The target was the bacterial ATP-dependent Clp protease proteolytic subunit.

Target sequence: MAHNQYQIPIVIEKSGRGERAYDIYSRLLKDRIIFIGGGIDDDVANLVVAQLLFLSNEDAKADISIYINSPGGSVTAGLAIYDTMQFVRPDVATYCCGMAASMGAILLAGGTMGKRFTLPNSRVLIHQPLISGVVTGPATELDIAAREIIRLRKRLYEILAGHTKQSYEQVERDCDRNKWLDAEEAVKYGCVDQVLQHMPESLRQPSEGGGLEP

Starting binder sequence: SLWEILEELGITSAAEILRFMSAFTRLLLAAVRGGPEGEREFEELAEELEPHFDRYDAAQARKQ

Structure prediction before any mutation:
């Protein structure tokens, strides 16, 4: 049975492994942490959208944190996550861990201005959307698919330009081919605001003194 | 905190963090999907994550 407003309705069978997974998931949500690890498809988007809406309803003011390690995926799935990030009331902090490519880069840059981060060895890839798979059919259907991709491309460039503060024309030029950015280049381009050497907040215990602080 | 959770799971390197993020996301998706296929995939991923779950259990026991 789906749970109420304080827990995402993930139905997990009551087993030893299921109970551990649920406990870890619940602790992540209690700390307002969302993972995007891997390809972005409709299932990922549905899960992340539900998590965002749940956390927003639980506390409309405390930040939500999204940790991203993703090669991207479906544009429509990614835009569902993106739109929800803009829709919710809390600020949404984003963290690039490993890679944020394609729609992953859109989600990374789409975090709240000033709260977009990357780890030092991460990579960000921006590029134009591609048609996944094989598109076949009469010329009319191929033309329809091509026009839709061009329309989506324009929207994605508008989104990226807005979040990076690059002009639309600069984004268009840069995304015409794959553009890989290391952590410092991602800051300079405007995909993120800061390179972090360690995890935020919870690593700032006075007695541990291990990592660099931002 | 995320770091406390990762430490309790025994995750110490960037490579381990990345693998855990991917596997745990897939585990959760299998749970949501449900049914015989979802349950099978869930158990496969749970077995993959077993060393981390064991460390997590030990960490919880020490807190008691």
């Amino acid at each position: 049975m789906a749970h109420n407003q304080y827990q995402i309705p993930i139905v997990i069978e009551k087993s030893g492994r299921g109970e551990r997974a649920y406990d870890i998931y619940s602790r992540l949500l209690k700390d307002r942490i969302i993972f995007i690890g891997g390809g972005i498809d409709d299932d990922v988007a549905n899960l992340v959208v539900a998590q965002l809406l749940f956390l927003s309803n639980e506390d409309a003011k405390a930040d939500i944190s999204i940790y991203i390690n993703s090669p991207g995926g479906s544009v429509t799935a990614g835009l569902a996550i993106y739109d929800t990030m803009q829709f919710v009331r809390p600020d949404v902090a984003t963290y690039c861990c490993g890679m944020a490519a394609s729609m992953g880069a859109i989600l990374l840059a789409g975090g709240t201005m000033g709260k977009r981060f990357t780890l030092p060895n991460s990579r960000v890839l921006i590029h134009q959307p591609l048609i996944s798979g094989v598109v076949t059919g009469p010329a009319t259907e191929l033309d329809i698919a091509a026009r839709e991709i061009i329309r989506l491309r324009k929207r994605l460039y508008e989104i990226l330009a807005g979040h990076t503060k690059q002009s639309y024309e600069q984004v268009e030029r840069d995304c015409d081919r794959n553009k890989w950015l290391d952590a410092e280049e991602a800051v300079k381009y405007g995909c993120v605001d800061q390179v972090l050497q360690h995890m935020p907040e919870s690593l700032r215990q006075p007695s541990e003194g291990g990592g660099l602080e931002p | 905190s995320l770091w406390e959770i990762l430490e309790e799971l025994g995750i110490t390197s960037a490579a381990e963090i990345l693998r855990f993020m991917s596997a745990f996301t897939r585990l959760l998706l299998a749970a949501v999907r449900g049914g015989p296929e979802g349950e099978r995939e869930f158990e496969e991923l749970a077995e993959e994550l077993e060393p981390h779950f064991d460390r997590y259990d030990a960490a919880q026991a020490r807190k008691q």

All structures and effects on binding described here were computational predictions, not measurements.

## Trial 1: positions 8 and 53

With p.Glu8Tyr + p.Phe53Trp in the binder, predicted affinity was lower than for the starting design, which remained the running best. Binder Glu8 had formed a salt bridge with target Arg27, which the neutral tyrosine only grazed. Trp53 kept the phenylalanine's contacts with target Arg20 and Ile24 and also reached Arg17. The lost charge pair may have outweighed the added packing, but the substitutions were not tested separately.

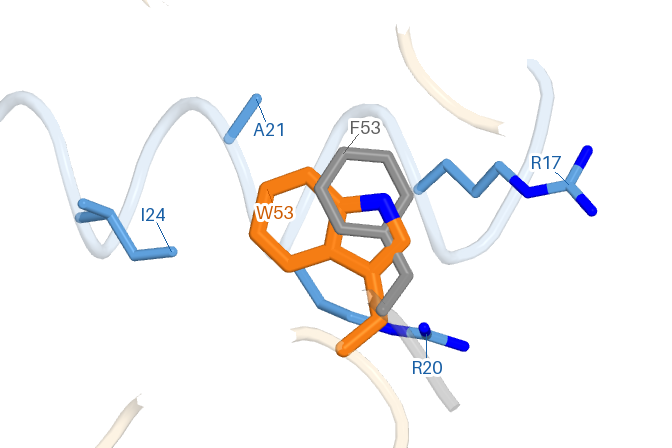
Binder p.Phe53Trp beside target Arg17, Arg20, Ala21 and Ile24, with the old side chain gray, the new one orange and target residues blue. Each close-up shows one of several predicted models, with close polar atoms joined by dashes; a bond that most other predictions lack is treated as absent in the text.

## Trial 2: position 24

The substitution p.Phe24Val ranked far lower than the running best and was dropped. From the binder's second helix, Phe24 had rested against target Ala21, Ile24, Tyr25 and Leu28, a largely hydrophobic helical surface. With valine, the binder could not be placed reliably on the target. The short, branched side chain probably could not cover the patch that the ring had spanned.

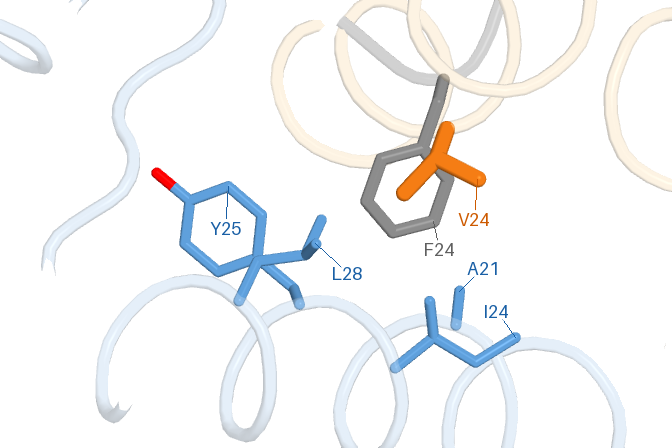
Binder p.Phe24Val with target Ala21, Ile24, Tyr25 and Leu28.

## Trial 3: position 50

Predicted affinity was essentially unchanged by p.Glu50Gln, so the running best stood. In the binder's third helix, Glu50 had made a salt bridge with target Arg17, and glutamine made a hydrogen bond to the same residue. A neutral polar partner of similar length appeared to serve that arginine equally well.

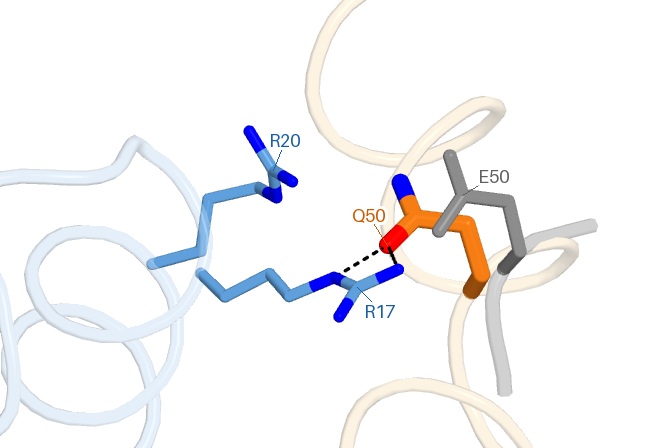
Binder p.Glu50Gln near target Arg17 and Arg20.

## Trial 4: position 56

The substitution p.Tyr56Trp was predicted to stabilize the complex and gave a new running best. Tyr56, in the binder's third helix, had hydrogen-bonded to target Asp23 and Arg27 while leaning on Ile24. Tryptophan kept the bond to Asp23 and lay against Asp23, Ile24 and Arg27, suggesting that its broader ring was worth more than the lost hydrogen bond. Elsewhere, binder Leu9 met target Ile24, binder Met21 shifted from target Asn69 to Cys97, and binder Trp3 eased away from target Met199.

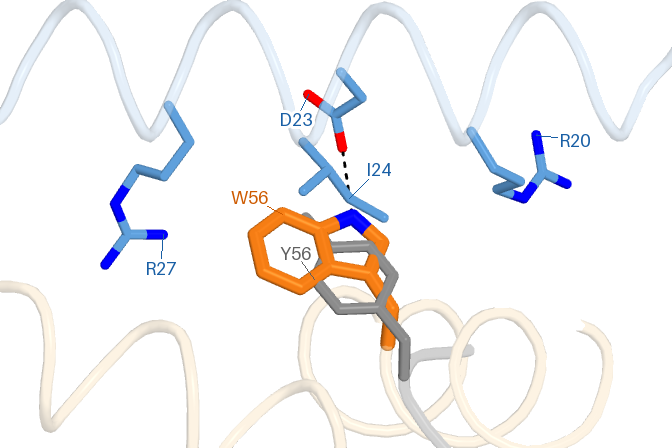
Binder p.Tyr56Trp among target Arg20, Asp23, Ile24 and Arg27.

## Trial 5: positions 47 and 63

The pair p.Glu47Gly + p.Lys63Gly ranked about level with the running best and was not kept. Binder position 47 only brushed target Arg17, before and after. Binder Lys63 had placed a positive charge near target Arg27, whereas glycine made no lasting contact. Either these third-helix positions mattered little, or relief from repulsion was offset by glycine's tendency to loosen helices.

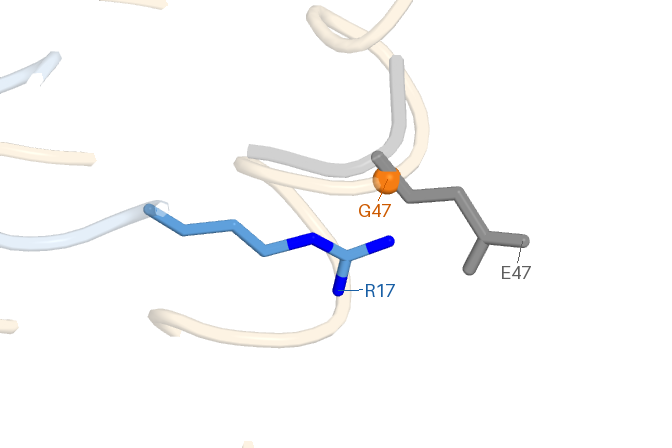
Binder p.Glu47Gly and target Arg17.

## Trial 6: positions 18 and 31

After p.Leu18Ile + p.Ala31Val, predicted affinity held steady, and the running best was retained. In the binder's second helix, Ile18 preserved leucine's contacts with target Cys97 and Gly98 but lost Asn69. Val31 settled against target Ile12, which alanine had scarcely reached. These modest hydrophobic changes may have cancelled out, or each may have been unimportant.

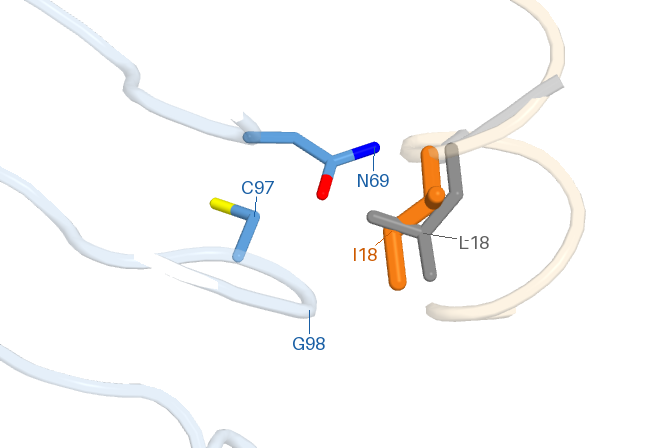
Binder p.Leu18Ile beside target Asn69, Cys97 and Gly98.

## Trial 7: positions 1 and 42

Together, p.Ser1Gln + p.Phe42Leu were predicted to destabilize the complex and were set aside. The binder's first residue kept its hydrogen bond to target Asp31, which ran through the backbone. Phe42, in the binder's third helix, had covered target Ile12, Arg17 and Gly18, while leucine found no persistent partner. Losing the ring seemed the likelier cause, although it was not isolated.

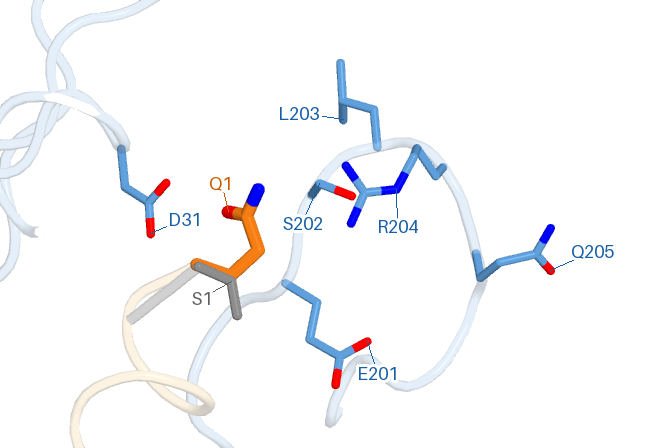
Binder p.Ser1Gln with target Asp31 and the stretch from Glu201 to Gln205.

## Trial 8: positions 3 and 24

With p.Trp3Met + p.Phe24Leu, predicted affinity fell sharply, and neither substitution was carried forward. Binder Met3 engaged target Met199 and Glu201, where tryptophan had only skimmed Met199. Binder Leu24, however, held on to target Ala21 alone, giving up Ile24, Tyr25 and Leu28. Taken with the valine result, this suggested that position 24 needed the reach and flat face of an aromatic ring as well as hydrophobicity.

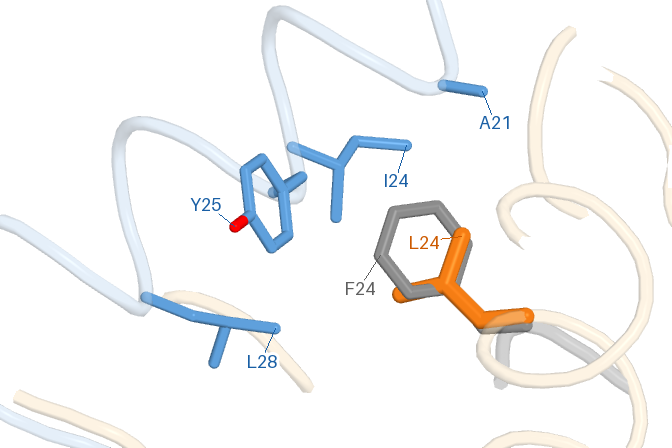
Binder p.Phe24Leu facing target Ala21, Ile24, Tyr25 and Leu28.

## Trial 9: positions 14 and 63

The variant p.Ala14Arg + p.Lys63Arg ranked much lower, leaving the running best in place. Binder Ala14, in the second helix, had made no regular target contact, and binder Lys63 had sat near the like-charged target Arg27. The variant had no dependable binding arrangement, so contacts could not explain the result. A bulky arginine may not have fitted at position 14, while one at 63 would have preserved the repulsion.

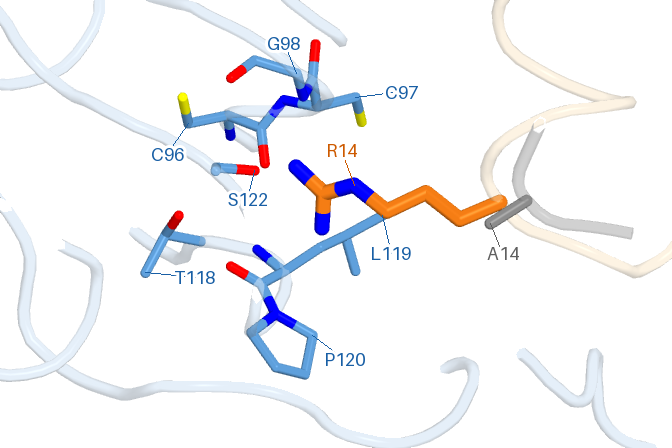
Binder p.Ala14Arg, overlaid on the earlier design's pose, near target Cys96, Cys97, Gly98, Leu119 and Pro120.

## Trial 10: positions 9 and 50

The combination p.Leu9Arg + p.Glu50Pro was predicted to destabilize the complex severely and was discarded. Binder Leu9 had made hydrophobic contact with target Ile24, and binder Glu50 had paired with target Arg17. The variant's placement was too uncertain to show new contacts. Since glutamine had been tolerated at position 50, losing that charge was an unlikely cause. Proline may have disrupted the third helix, arginine may have forced a charge into a nonpolar contact, or both.

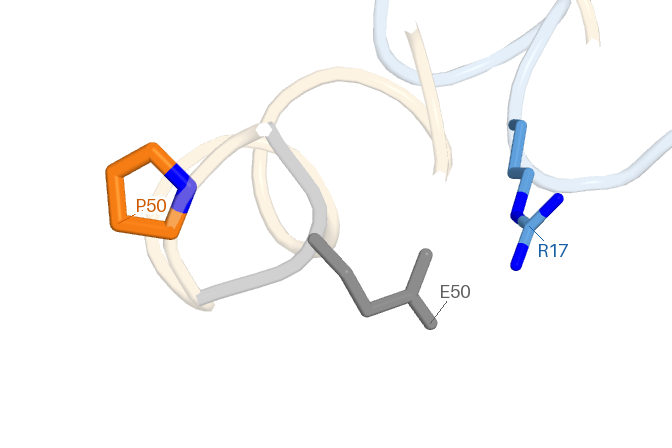
Binder p.Glu50Pro, superimposed on the earlier design's pose, with target Arg17.

## Trial 11: positions 29 and 57

With p.Leu29Val + p.Asp57Ser, predicted affinity rose, and both substitutions entered the running best. Binder Val29 stayed against target Asp43 and Val44 but no longer reached Leu47, which binder Leu28 now contacted. Binder Ser57 gave up aspartate's packing and salt bridge with target Arg20.

The gains lay elsewhere along the second helix: binder Met21 regained target Asn69, and binder Thr25 hydrogen-bonded to the backbone of target Gly37. The smaller valine may have let this helix settle differently. However, those Met21 and Thr25 contacts had also appeared in the lower-ranked trial 7, so they were not a full explanation, and neither substitution could be credited alone.

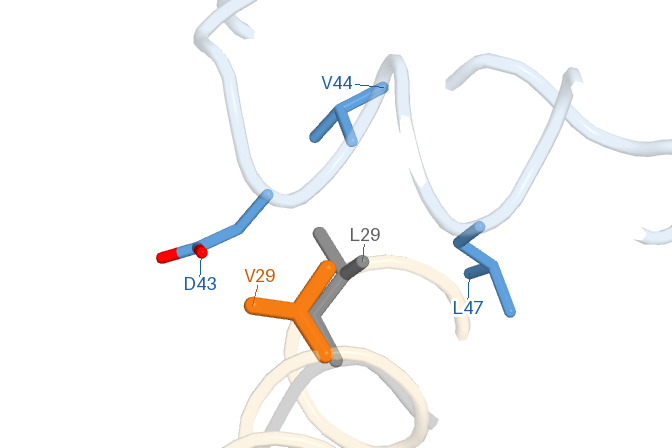
Binder p.Leu29Val alongside target Asp43, Val44 and Leu47.

## Trial 12: position 4

The substitution p.Glu4Ala made no appreciable difference to predicted affinity and was not adopted. Glu4, in the binder's first helix, had formed a salt bridge with target Arg27, which alanine hardly reached. The bridge appeared dispensable, perhaps because water competes effectively with exposed charge pairs.

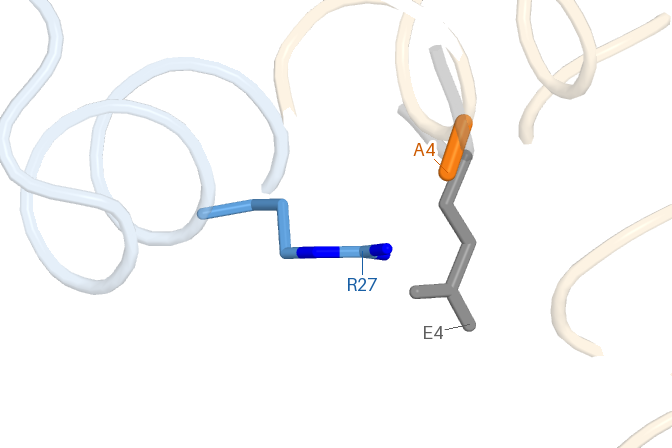
Binder p.Glu4Ala next to target Arg27.

## Trial 13: positions 17 and 22

For p.Ile17Phe + p.Ser22Asn, predicted affinity was higher, and the variant became the running best. Both positions lay in the binder's second helix. Ile17 had lacked a consistent partner, whereas phenylalanine reached target Phe35 and Cys97. Ser22 had only brushed target Gly37, Gly38 and Asn69, but the longer asparagine rested on Gly37 and hydrogen-bonded to Asn69 and the Gly38 backbone. Binder Ile5 also gained contact with target Asp31. A ring on a hydrophobic surface and an amide beside polar groups were both plausible contributors, though their shares were unresolved.

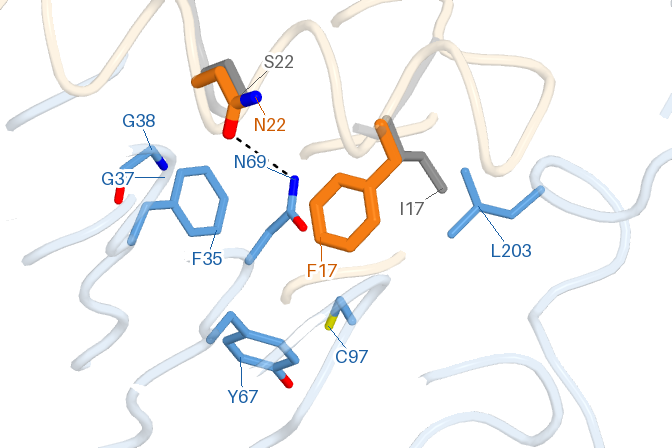
Binder p.Ile17Phe + p.Ser22Asn with target Phe35, Gly37, Gly38, Asn69 and Cys97.

## Trial 14: positions 1 and 42

The pair p.Ser1Ala + p.Phe42Tyr ranked about the same as the running best and did not replace it. Binder Ala1 maintained the backbone hydrogen bond to target Asp31. Binder Phe42 had been lying against target Gly18 and Ala21, while tyrosine made only glancing contact with them and with Ile12 and Arg17. An aromatic residue might suit this position better than the leucine of trial 7, but the contacts did not explain the difference, since both replacements loosened them.

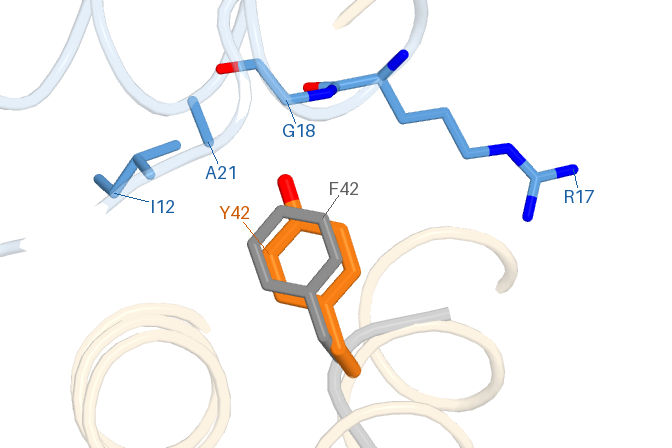
Binder p.Phe42Tyr near target Ile12, Arg17, Gly18 and Ala21.

## Trial 15: positions 21 and 46

With p.Met21Ile + p.Ala46Glu, the complex was predicted to be about as stable, so the running best stayed. Binder Met21 had stretched across target Phe35, Tyr67, Ile68 and Asn69, of which isoleucine kept only Phe35. Binder Glu46 retained alanine's contact with target Arg17 and added a salt bridge to Arg20, while binder Glu50 lost its bridge to Arg17. The gain and losses may have balanced.

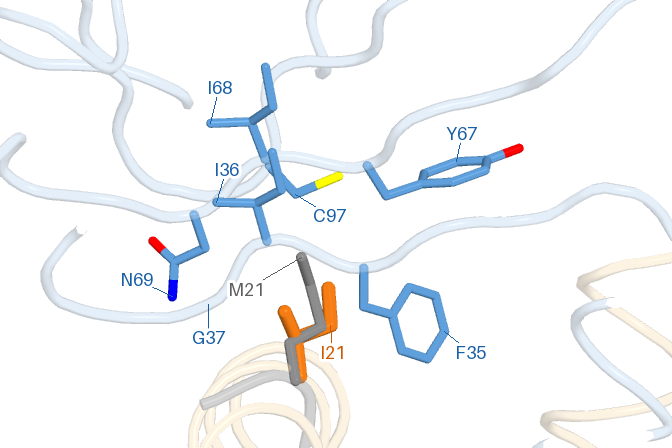
Binder p.Met21Ile beside target Phe35, Tyr67, Ile68 and Asn69.

## Trial 16: positions 28 and 53

The variant p.Leu28Arg + p.Phe53Trp ranked lower and was not carried forward. Binder Leu28 had touched target Tyr25 and Leu47, but the charged arginine kept only Tyr25. Binder Trp53 added target Arg17 to the existing contacts with Arg20, Ala21 and Ile24. Lost hydrophobic packing at position 28 was a plausible cause. Tryptophan could also have contributed, as it had featured in the lower-ranked trial 1, though never on its own.

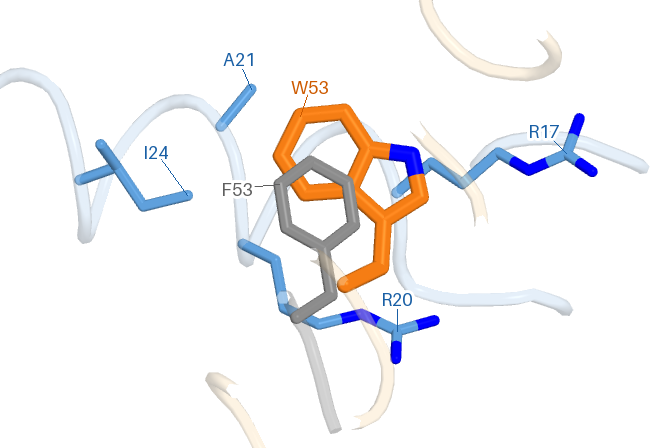
Binder p.Phe53Trp among target Arg17, Arg20, Ala21 and Ile24.

## Trial 17: position 4

The charge reversal p.Glu4Lys left predicted affinity much the same, and the running best kept glutamate. Lysine lost the salt bridge and made only fleeting contact with target Arg27, while binder Phe42 slipped off target Gly18. As with alanine, the result suggested that the charge at binder position 4 counted for little.

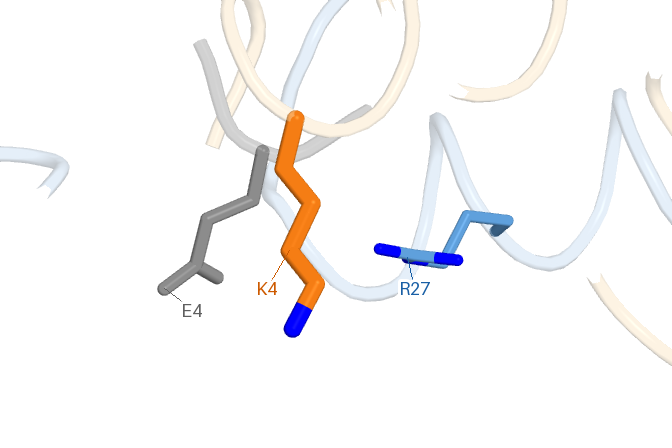
Binder p.Glu4Lys and target Arg27.

## Trial 18: positions 3 and 18

The substitutions p.Trp3Tyr + p.Leu18Ala ranked on a par with the running best and were not retained. Binder Trp3 had leaned on target Pro200, whereas tyrosine only skimmed Met199, Pro200 and Glu201. Binder Ala18 exchanged leucine's packing against target Asn69, Cys97 and Gly98 for a backbone hydrogen bond to Asn69, and binder Phe17 gained target Tyr67. Neither larger side chain seemed essential, although the new contacts may have compensated.

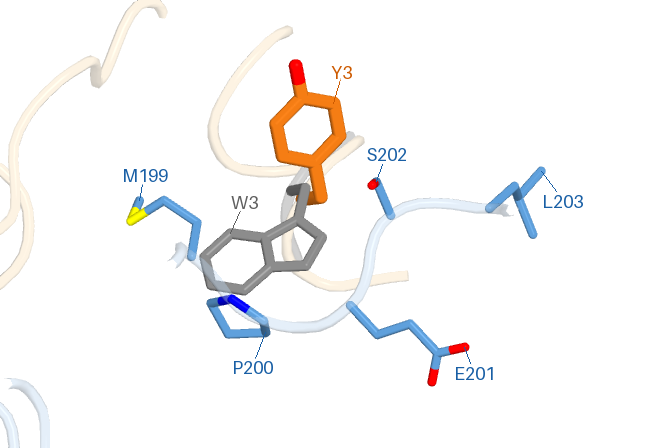
Binder p.Trp3Tyr along the target stretch from Met199 to Leu203.

## The resulting design

The overall best design came from trial 13 and carried p.Ile17Phe + p.Ser22Asn + p.Leu29Val + p.Tyr56Trp + p.Asp57Ser. It ranked far higher than the start, and its interface was predicted with confidence.

Final binder sequence: SLWEILEELGITSAAEFLRFMNAFTRLLVAAVRGGPEGEREFEELAEELEPHFDRWSAAQARKQ

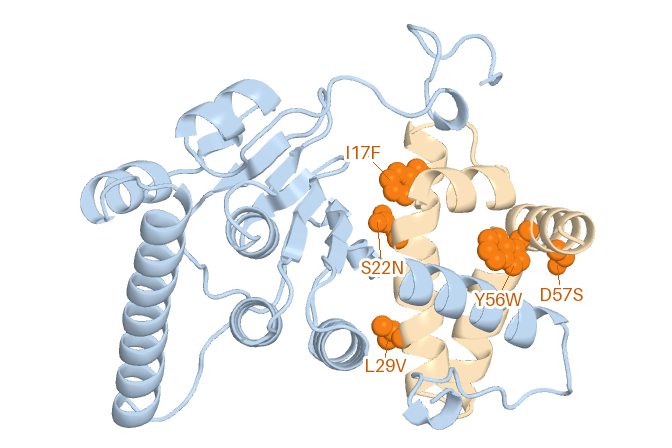
The whole final complex, with the target pale blue, the binder pale orange and side chains that differ from the start as orange spheres.

## What the predictions favored

The clearest preference was for phenylalanine at binder position 24, against target Ile24, Tyr25 and Leu28. On the same target helix, the predictions favored tryptophan at binder position 56, across Asp23, Ile24 and Arg27. Paired substitutions gave more tentative support to phenylalanine at binder position 53, an aromatic ring at 42, leucine at 9 and 28, and glutamate at 8.

Near the target's strands, the predictions favored binder Phe17 together with Asn22, offering a ring to target Phe35 and Cys97 and hydrogen bonds to target Gly38 and Asn69. The smaller binder residues Val29 and Ser57 were likewise favored as a pair. Binder positions 3 and 18 tolerated some change, and the salt bridges from 4 and 50 were dispensable.

The predictions argued most strongly against smaller aliphatic residues at binder position 24. With less certainty about individual causes, they also favored avoiding arginine at binder positions 9, 14 and 28, tryptophan at 53, and proline at 50 within the third helix.